# Side-chain replacements in a minibinder against an Hpt domain

The target is an Hpt (histidine phosphotransfer) domain-containing protein from Phyllobacteriaceae. Its binding site is mostly helical, with nonpolar side chains bordered by charged ones.

Target sequence: MTQMNDSRTDLIDGRHLDRQTMGDPRLAAELLGMFVVQLDAALRELADAGPQRRIAIAHALKGTARSLGIPAVADCAVALESPLADRTIVDRLSRITALLREEVGRRESHPG

Starting minibinder, 66 residues: PEEPREAMRQILEELKEAIADPDADEDEFLARLRKKYPKELSGPAYDFLMGFVKVNFELYQILRSQ

Predicted starting complex, target first:
Amino acid sequence: MTQMNDSRTDLIDGRHLDRQTMGDPRLAAELLGMFVVQLDAALRELADAGPQRRIAIAHALKGTARSLGIPAVADCAVALESPLADRTIVDRLSRITALLREEVGRRESHPG
Amino acid sequence: PEEPREAMRQILEELKEAIADPDADEDEFLARLRKKYPKELSGPAYDFLMGFVKVNFELYQILRSQ
Repeated sequence: MTQMNDSRTDLIDGRHLDRQTMGDPRLAAELLGMFVVQLDAALRELADAGPQRRIAIAHALKGTARSLGIPAVADCAVALESPLADRTIVDRLSRITALLREEVGRRESHPG
Repeated sequence: PEEPREAMRQILEELKEAIADPDADEDEFLARLRKKYPKELSGPAYDFLMGFVKVNFELYQILRSQ
């Protein structure tokens, strides 16, 4: 199971996130949870945003994704900054957000 | 070596309150954090958190400007 974690950890760079959170799993879950809330709000705006607003939102998401170690979101954000951006990028971002939400739920299920 | 994790949690709680406040100013918030957590925010371990705070304020400003 340890070697197969690569497919799940491709979404989140776990070593990076652990370093940033000093190994605190509750802090990691809180940061990821805050990001999921931001992604949900951004996705609503992206459905109806003009290019200038799309690019501004994408730039901010890219910064947070890189700081948390979530390269799939950072890649989507880079693509959203392009004039070639299309709906498949927004759909992928929506799928990634759902996966992150599940991961936050798993991290929050531990005794207090 | 006590609990820098607790300082991060407190800073995140303050961030949540600040972004919910429509009158909050980013520069004033950052100045208040530096006053309240001078030891914690002077170390490189918190560079990530300061970047996270700044980007969160920027994103909320964009989302609110519609």

The site runs from the target's Met22 and Asp24 loop, along the helix bearing Leu27, Met34 and Glu45, to the stretch from Arg53 to Leu68. The binder meets it with helices 1 and 3.

Nothing here is measured in a lab: the structures are computed, and every effect is judged from a prediction. Each variant is made from the current lead and compared with it. Replacements always refer to the binder.

## L15W/Q66I

Leu15, in helix 1, packs on target Met34, while the terminal Gln66 grazes target Glu45 and Arg53. The variant scores below the starting design. No reliable pose emerges, so contacts cannot explain the loss.

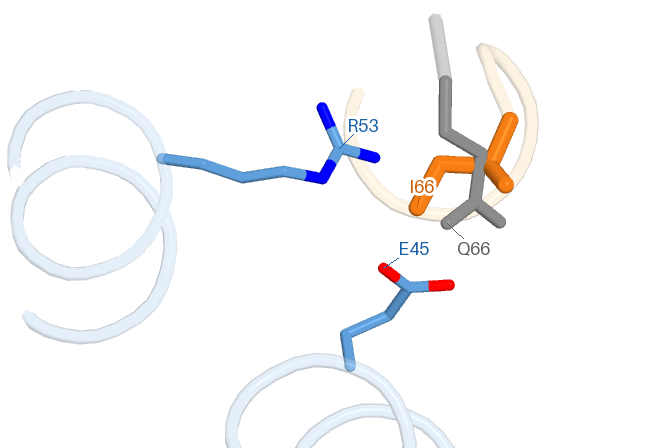
Q66I beside target Glu45 and Arg53, with the old side chain gray, the new one orange and target residues blue. The close-ups each come from a single predicted structure, whose polar contacts are dashed; the text goes by what most predictions agree on, which may be fewer bonds.

## N56Y

Asn56, in helix 3, only brushes target Met34 and Gln38. The modelled interaction gets stronger, and this becomes the current lead. Tyr56 packs on both residues and makes backbone-involving hydrogen bonds with each. Its ring probably fills space that asparagine leaves open while still offering a polar group.

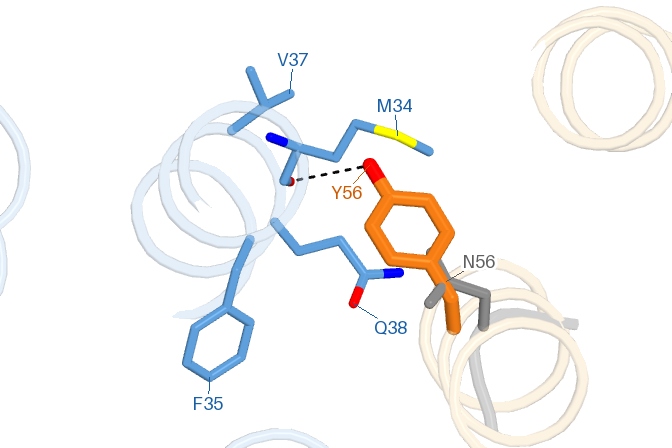
N56Y with target Met34, Phe35, Val37 and Gln38.

## P44E

Pro44, in helix 3, has no lasting target contact. The predicted effect is neutral, and the lead stays. Glu44 finds no steady partner either, which likely explains the indifference.

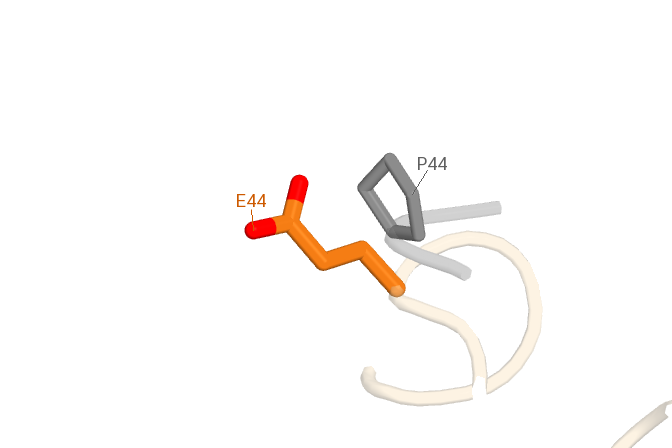
P44E, with no target residue close enough to draw.

## L12H/L59A/L63A

Leu12, in helix 1, packs on target Glu30, Leu31 and Met34. In helix 3, Leu59 covers target Gln38, Ile57, Ala60 and Leu61, and Leu63 covers target Ala41, Ala42, Glu45 and Ile57. The variant scores far below the lead and has no dependable pose. Removing three leucines plausibly costs too much nonpolar packing, though their shares are unknown.

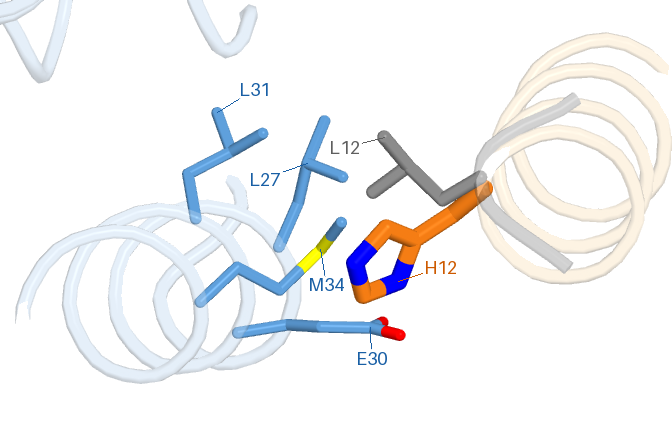
L12H laid onto the earlier pose, with target Leu27, Glu30, Leu31 and Met34.

## F52W/V55F/L63R

In helix 3, Phe52 sits on target Leu31, Met34, Thr64 and Leu68, Val55 on target Ala60, Gly63 and Thr64, and Leu63 on its alanine-rich patch. The modelled interaction gets much weaker. The pose shifts, both new rings reach target Gln38, and Arg63 lies near the like charge of target Arg44. Crowding and repulsion may both contribute.

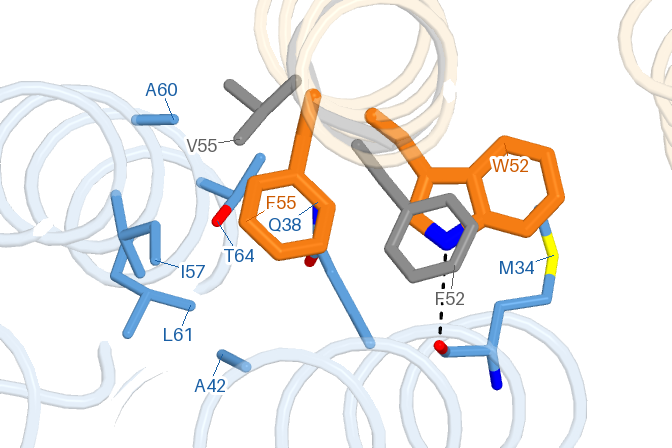
F52W and V55F, with the old binder laid onto the new pose, beside target Met34, Gln38, Ala60 and Thr64.

## V55F/I62T/L63F

Val55 faces target Gly63, Ile62 packs on target Ala56 with a backbone hydrogen bond to target Arg53, and Leu63 rests on target Ile57 and its neighbours. The predicted effect is strongly negative. Phe55 moves to target Gln38, Ala41 and Ala42, Thr62 loses steady contact, and Phe63 just skims target Glu45. Binder Tyr56 loses its hydrogen bonds too, suggesting that helix 3 no longer seats properly.

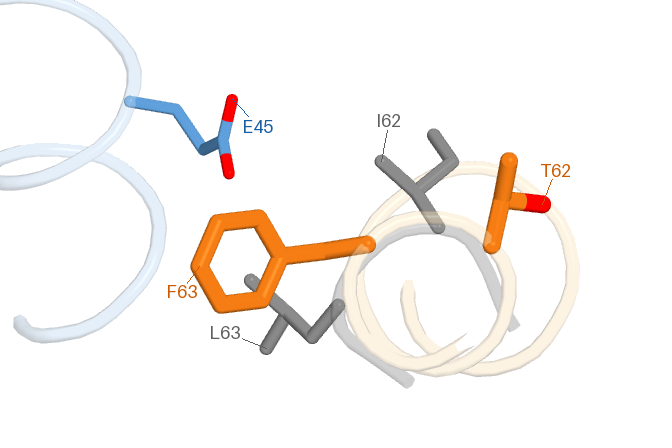
L63F and I62T, with the old binder laid onto the new pose, near target Glu45.

## L15M/K16R

Leu15 and Lys16 both touch target Met34, and Lys16 forms a salt bridge with target Glu30. This variant is expected to be a weaker binder. Met15 keeps its packing, and Arg16 keeps the bridge but leaves Met34. That lost contact may matter even though the charge is conserved.

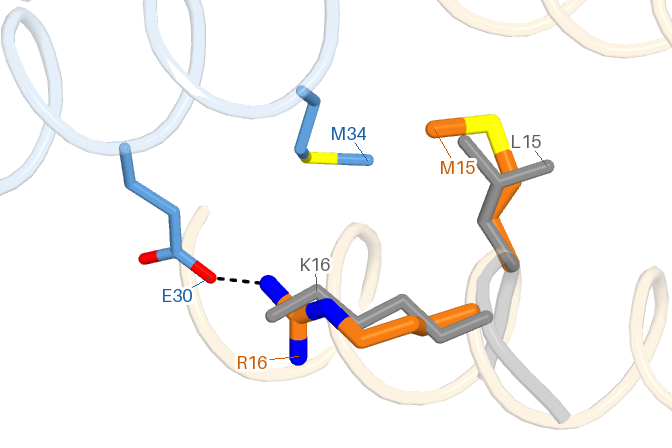
K16R and L15M with target Glu30 and Met34.

## E26L/P44E/V55S

Glu26, in helix 2, and Pro44 make no steady target contact, while Val55 packs on target Ala60, Gly63 and Thr64. The variant scores above the lead and replaces it, carrying all three changes forward. Ser55 keeps target Gly63 and Thr64, and binder Arg5 gains a hydrogen bond to the backbone of target Met22. Leu26 and Glu44 stay out of contact. A smaller residue at 55 may let the helices settle closer, but no variant isolates it.

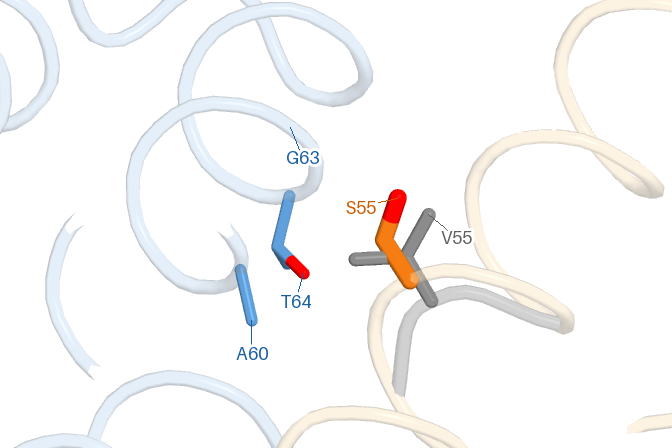
V55S with target Ala60, Gly63 and Thr64.

## R9Q/L59F

Arg9, in helix 1, forms a salt bridge with target Asp24 and packs on target Leu27; Leu59 lies between target Gln38 and Ile57. The modelled interaction is essentially unchanged, so neither replacement is kept. Gln9 retains only the packing, and Phe59 trades target Ile57 and Leu61 for Ala41 and Ala42. Both changes may be tolerated, or they may offset each other.

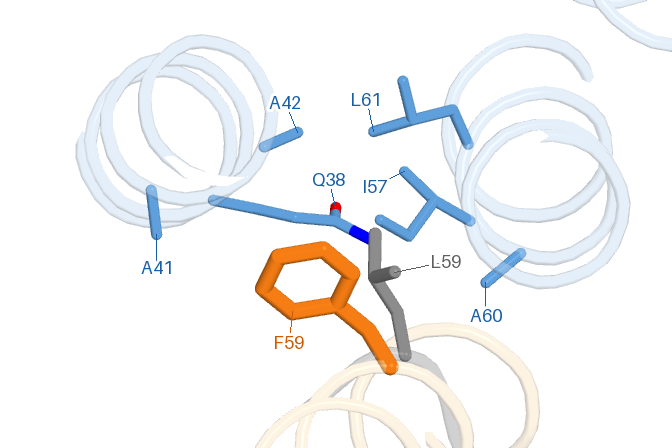
L59F with target Gln38, Ala41, Ala42, Ile57, Ala60 and Leu61.

## L15P/S55N

Leu15 rests on target Met34, and Ser55 on target Gly63 and Thr64. The predicted effect is negative. Both new residues touch the target only lightly, and binder Tyr56 loses its hydrogen bond to target Met34. Proline may distort helix 1, and asparagine may fit the close approach at 55 poorly.

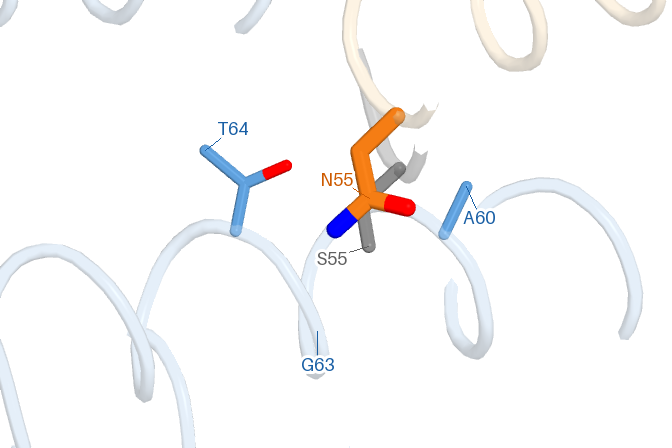
S55N with target Ala60, Gly63 and Thr64.

## R9N/L59R

Arg9 pairs with target Asp24, and Leu59 packs around target Ala60. The result scores far below the lead. Asn9 is left with glancing contacts. Arg59 gains a salt bridge with target Glu45, but binder Leu15, Ile62 and Leu63 each lose a contact. The new ion pair apparently cannot repay these losses.

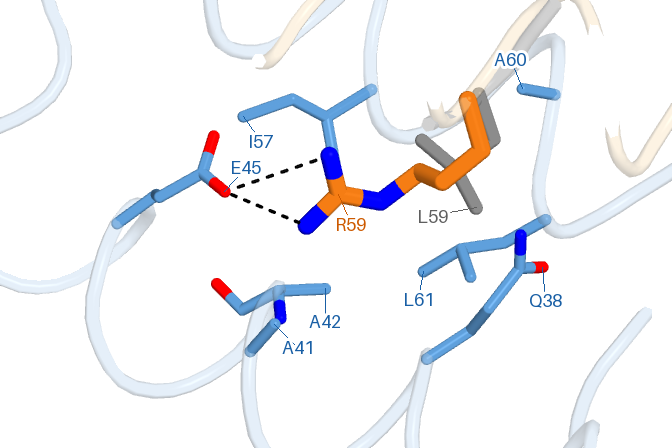
L59R with target Gln38, Glu45, Ile57 and Ala60.

## R5D/F52R/I62S

Arg5, in helix 1, lies against target Met22, Asp24 and Leu27, Phe52 against target Leu31 and Leu68, and Ile62 against target Ala56. A much weaker binder is expected, and the model finds no trustworthy pose. An acid near target Asp24 and a charge on the nonpolar patch are plausible liabilities, but there are no contacts to confirm either.

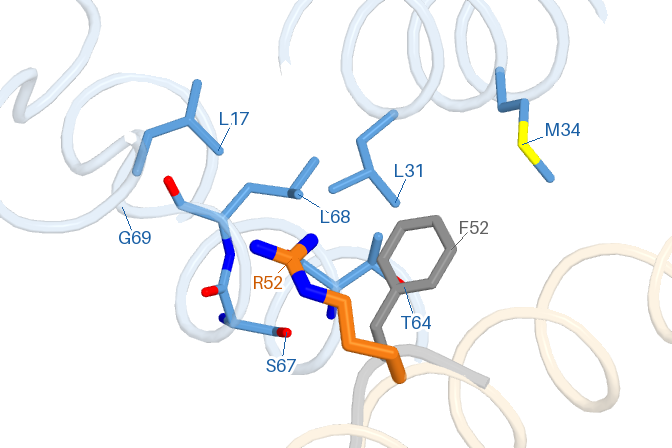
F52R laid onto the earlier pose, with target Leu31, Met34, Thr64 and Leu68.

## K16S/I62P

Lys16 bridges to target Glu30, and Ile62 makes a backbone hydrogen bond with target Arg53. The modelled interaction weakens sharply. Ser16 loses the bridge, and although Pro62 packs on target Arg53, binder positions 62 and 63 both lose their hydrogen bonds to it. Proline probably disturbs the helix end while the other helix loses a charged anchor.

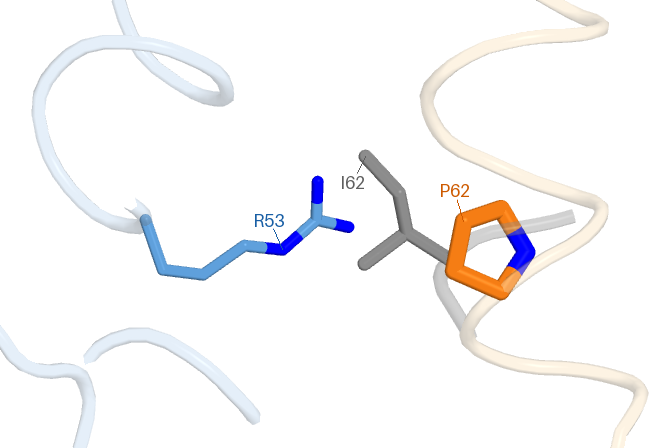
I62P, with the old binder laid onto the new pose, beside target Arg53.

## M8V/L63A

Met8, in helix 1, packs on target Met22 and Leu27, and Leu63 on target Ala41, Glu45 and Ile57. The predicted effect is large and negative. Val8 keeps both partners, whereas Ala63 loses target Ala41 and Ile57. This points to missing nonpolar bulk at 63, although the shorter Val8 could contribute.

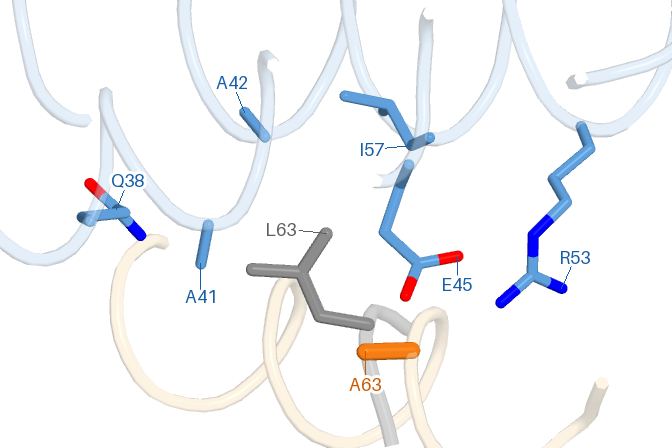
L63A with target Ala41, Glu45, Arg53 and Ile57.

## P4Q

Pro4, at the start of helix 1, packs on target Met22. The variant scores level with the lead and is not kept. Gln4 makes the same contact, suggesting a tolerant position. Binder Glu44 now engages target Arg19 and Gln20, without a net predicted gain.

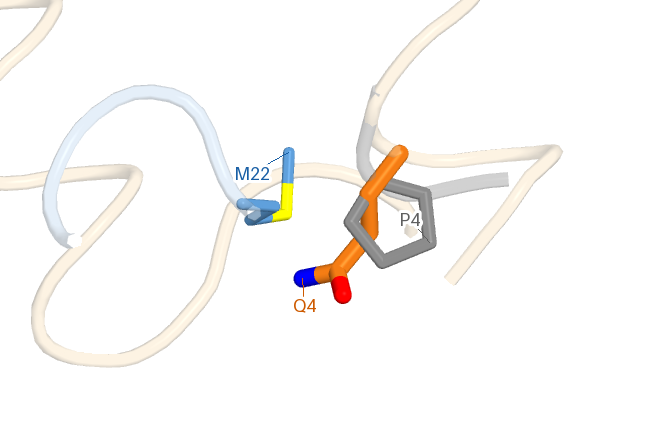
P4Q with target Met22.

## F52M/Y56F/L63Y

Phe52 spans target Leu31, Met34, Thr64 and Leu68, Tyr56 hydrogen-bonds with target Met34 and Gln38, and Leu63 packs on target Ile57. This combination is expected to bind far more weakly. Met52 retains only target Leu68, and Phe56 packs without hydrogen bonds. Tyr63 gains bonds to the backbone of target Gln38 and Ala42, seemingly too little to cover the central losses.

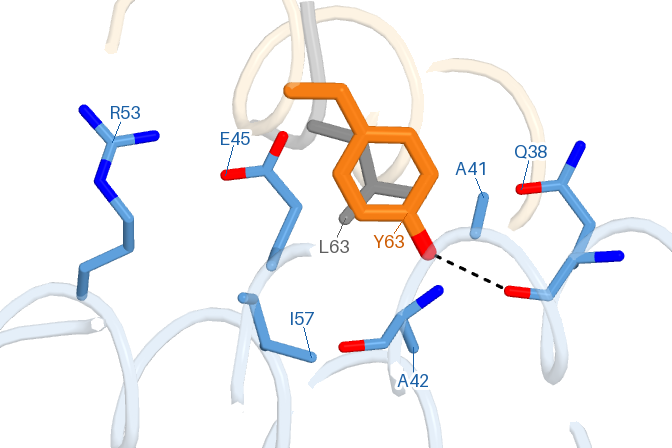
L63Y with target Gln38, Ala41, Ala42, Glu45 and Ile57.

## R5V/F52K/Y60Q

Arg5 hydrogen-bonds to the backbone of target Met22, Phe52 covers target Leu31 and its neighbours, and Tyr60, in helix 3, grazes target Gln38. The variant scores below the lead. Val5 keeps only packing, Lys52 turns toward target Gln20 and Ser67, and Gln60 hydrogen-bonds to target Gln38. The new polar contacts probably fail to replace the ring's nonpolar packing.

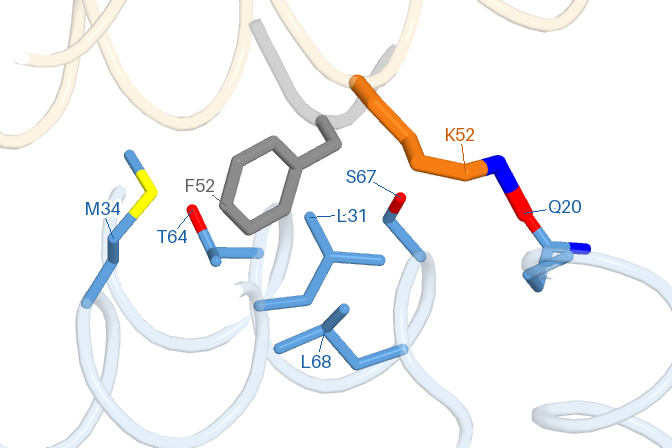
F52K with target Gln20, Leu31, Met34, Thr64, Ser67 and Leu68.

## E13L/L59G

Glu13, in helix 1, sits near the like charge of target Glu30, and Leu59 packs on target Gln38, Ile57, Ala60 and Leu61. The predicted effect is positive, making this the current lead. Leu13 has no steady target contact, Gly59 makes only faint ones, and binder Ser55 gains a hydrogen bond to target Thr64. Relief of repulsion, a closer approach of helix 3, or both could be responsible.

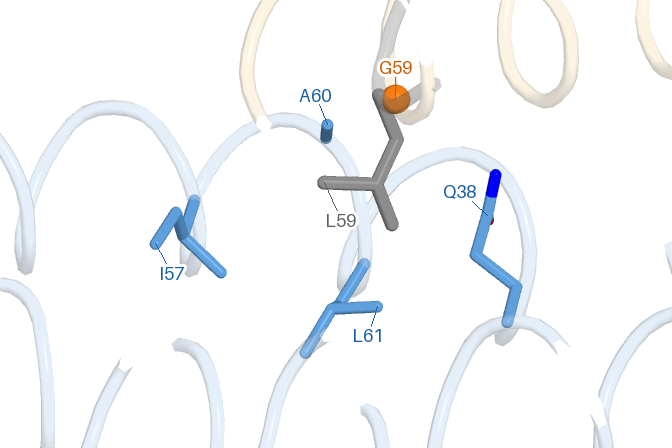
L59G with target Gln38, Ile57, Ala60 and Leu61.

## What the target wants from a binder

The best design carries E13L/E26L/P44E/V55S/N56Y/L59G. It scores far above the start, with a confidently predicted interface.

Final sequence: PEEPREAMRQILLELKEAIADPDADLDEFLARLRKKYPKELSGEAYDFLMGFVKSYFEGYQILRSQ

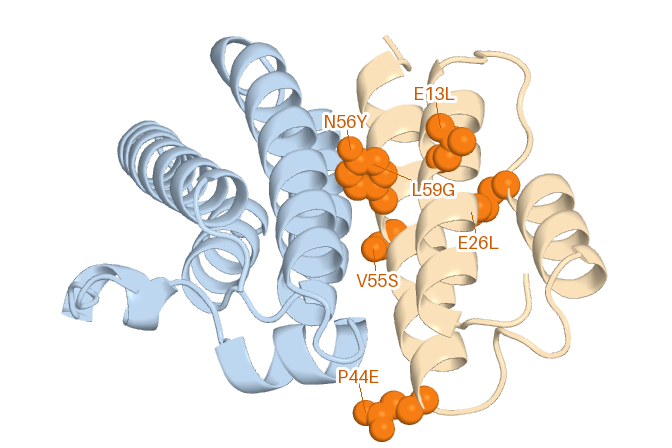
The final complex, with the target pale blue, the binder pale orange and side chains that differ from the start as orange spheres.

The predictions favor a nonpolar centre, with binder Leu12, Phe48 and Phe52 over target Leu31 and its neighbours, and Leu15 on target Met34. Tyrosine at binder position 56, offering both packing and hydrogen bonding, is the only gain traced to a single replacement. At the end of helix 3, they favor Ile62 and Leu63 against target Ala56 and Ile57, with a backbone able to bond to target Arg53. Every variant altering 52, 62 or 63 scores lower, although each also carries other changes.

Small serine suits binder position 55, opposite target Gly63 and Thr64, and position 59 does not appear to need a large side chain. Along helix 1, the best design places Arg5 and Arg9 by target Asp24 and Lys16 by target Glu30, with no acid at 13, though the Arg9 salt bridge may be dispensable.

The predictions argue against bulk at 55, charge at 52, prolines within the contacting helices, and trading established nonpolar packing for an extra polar contact.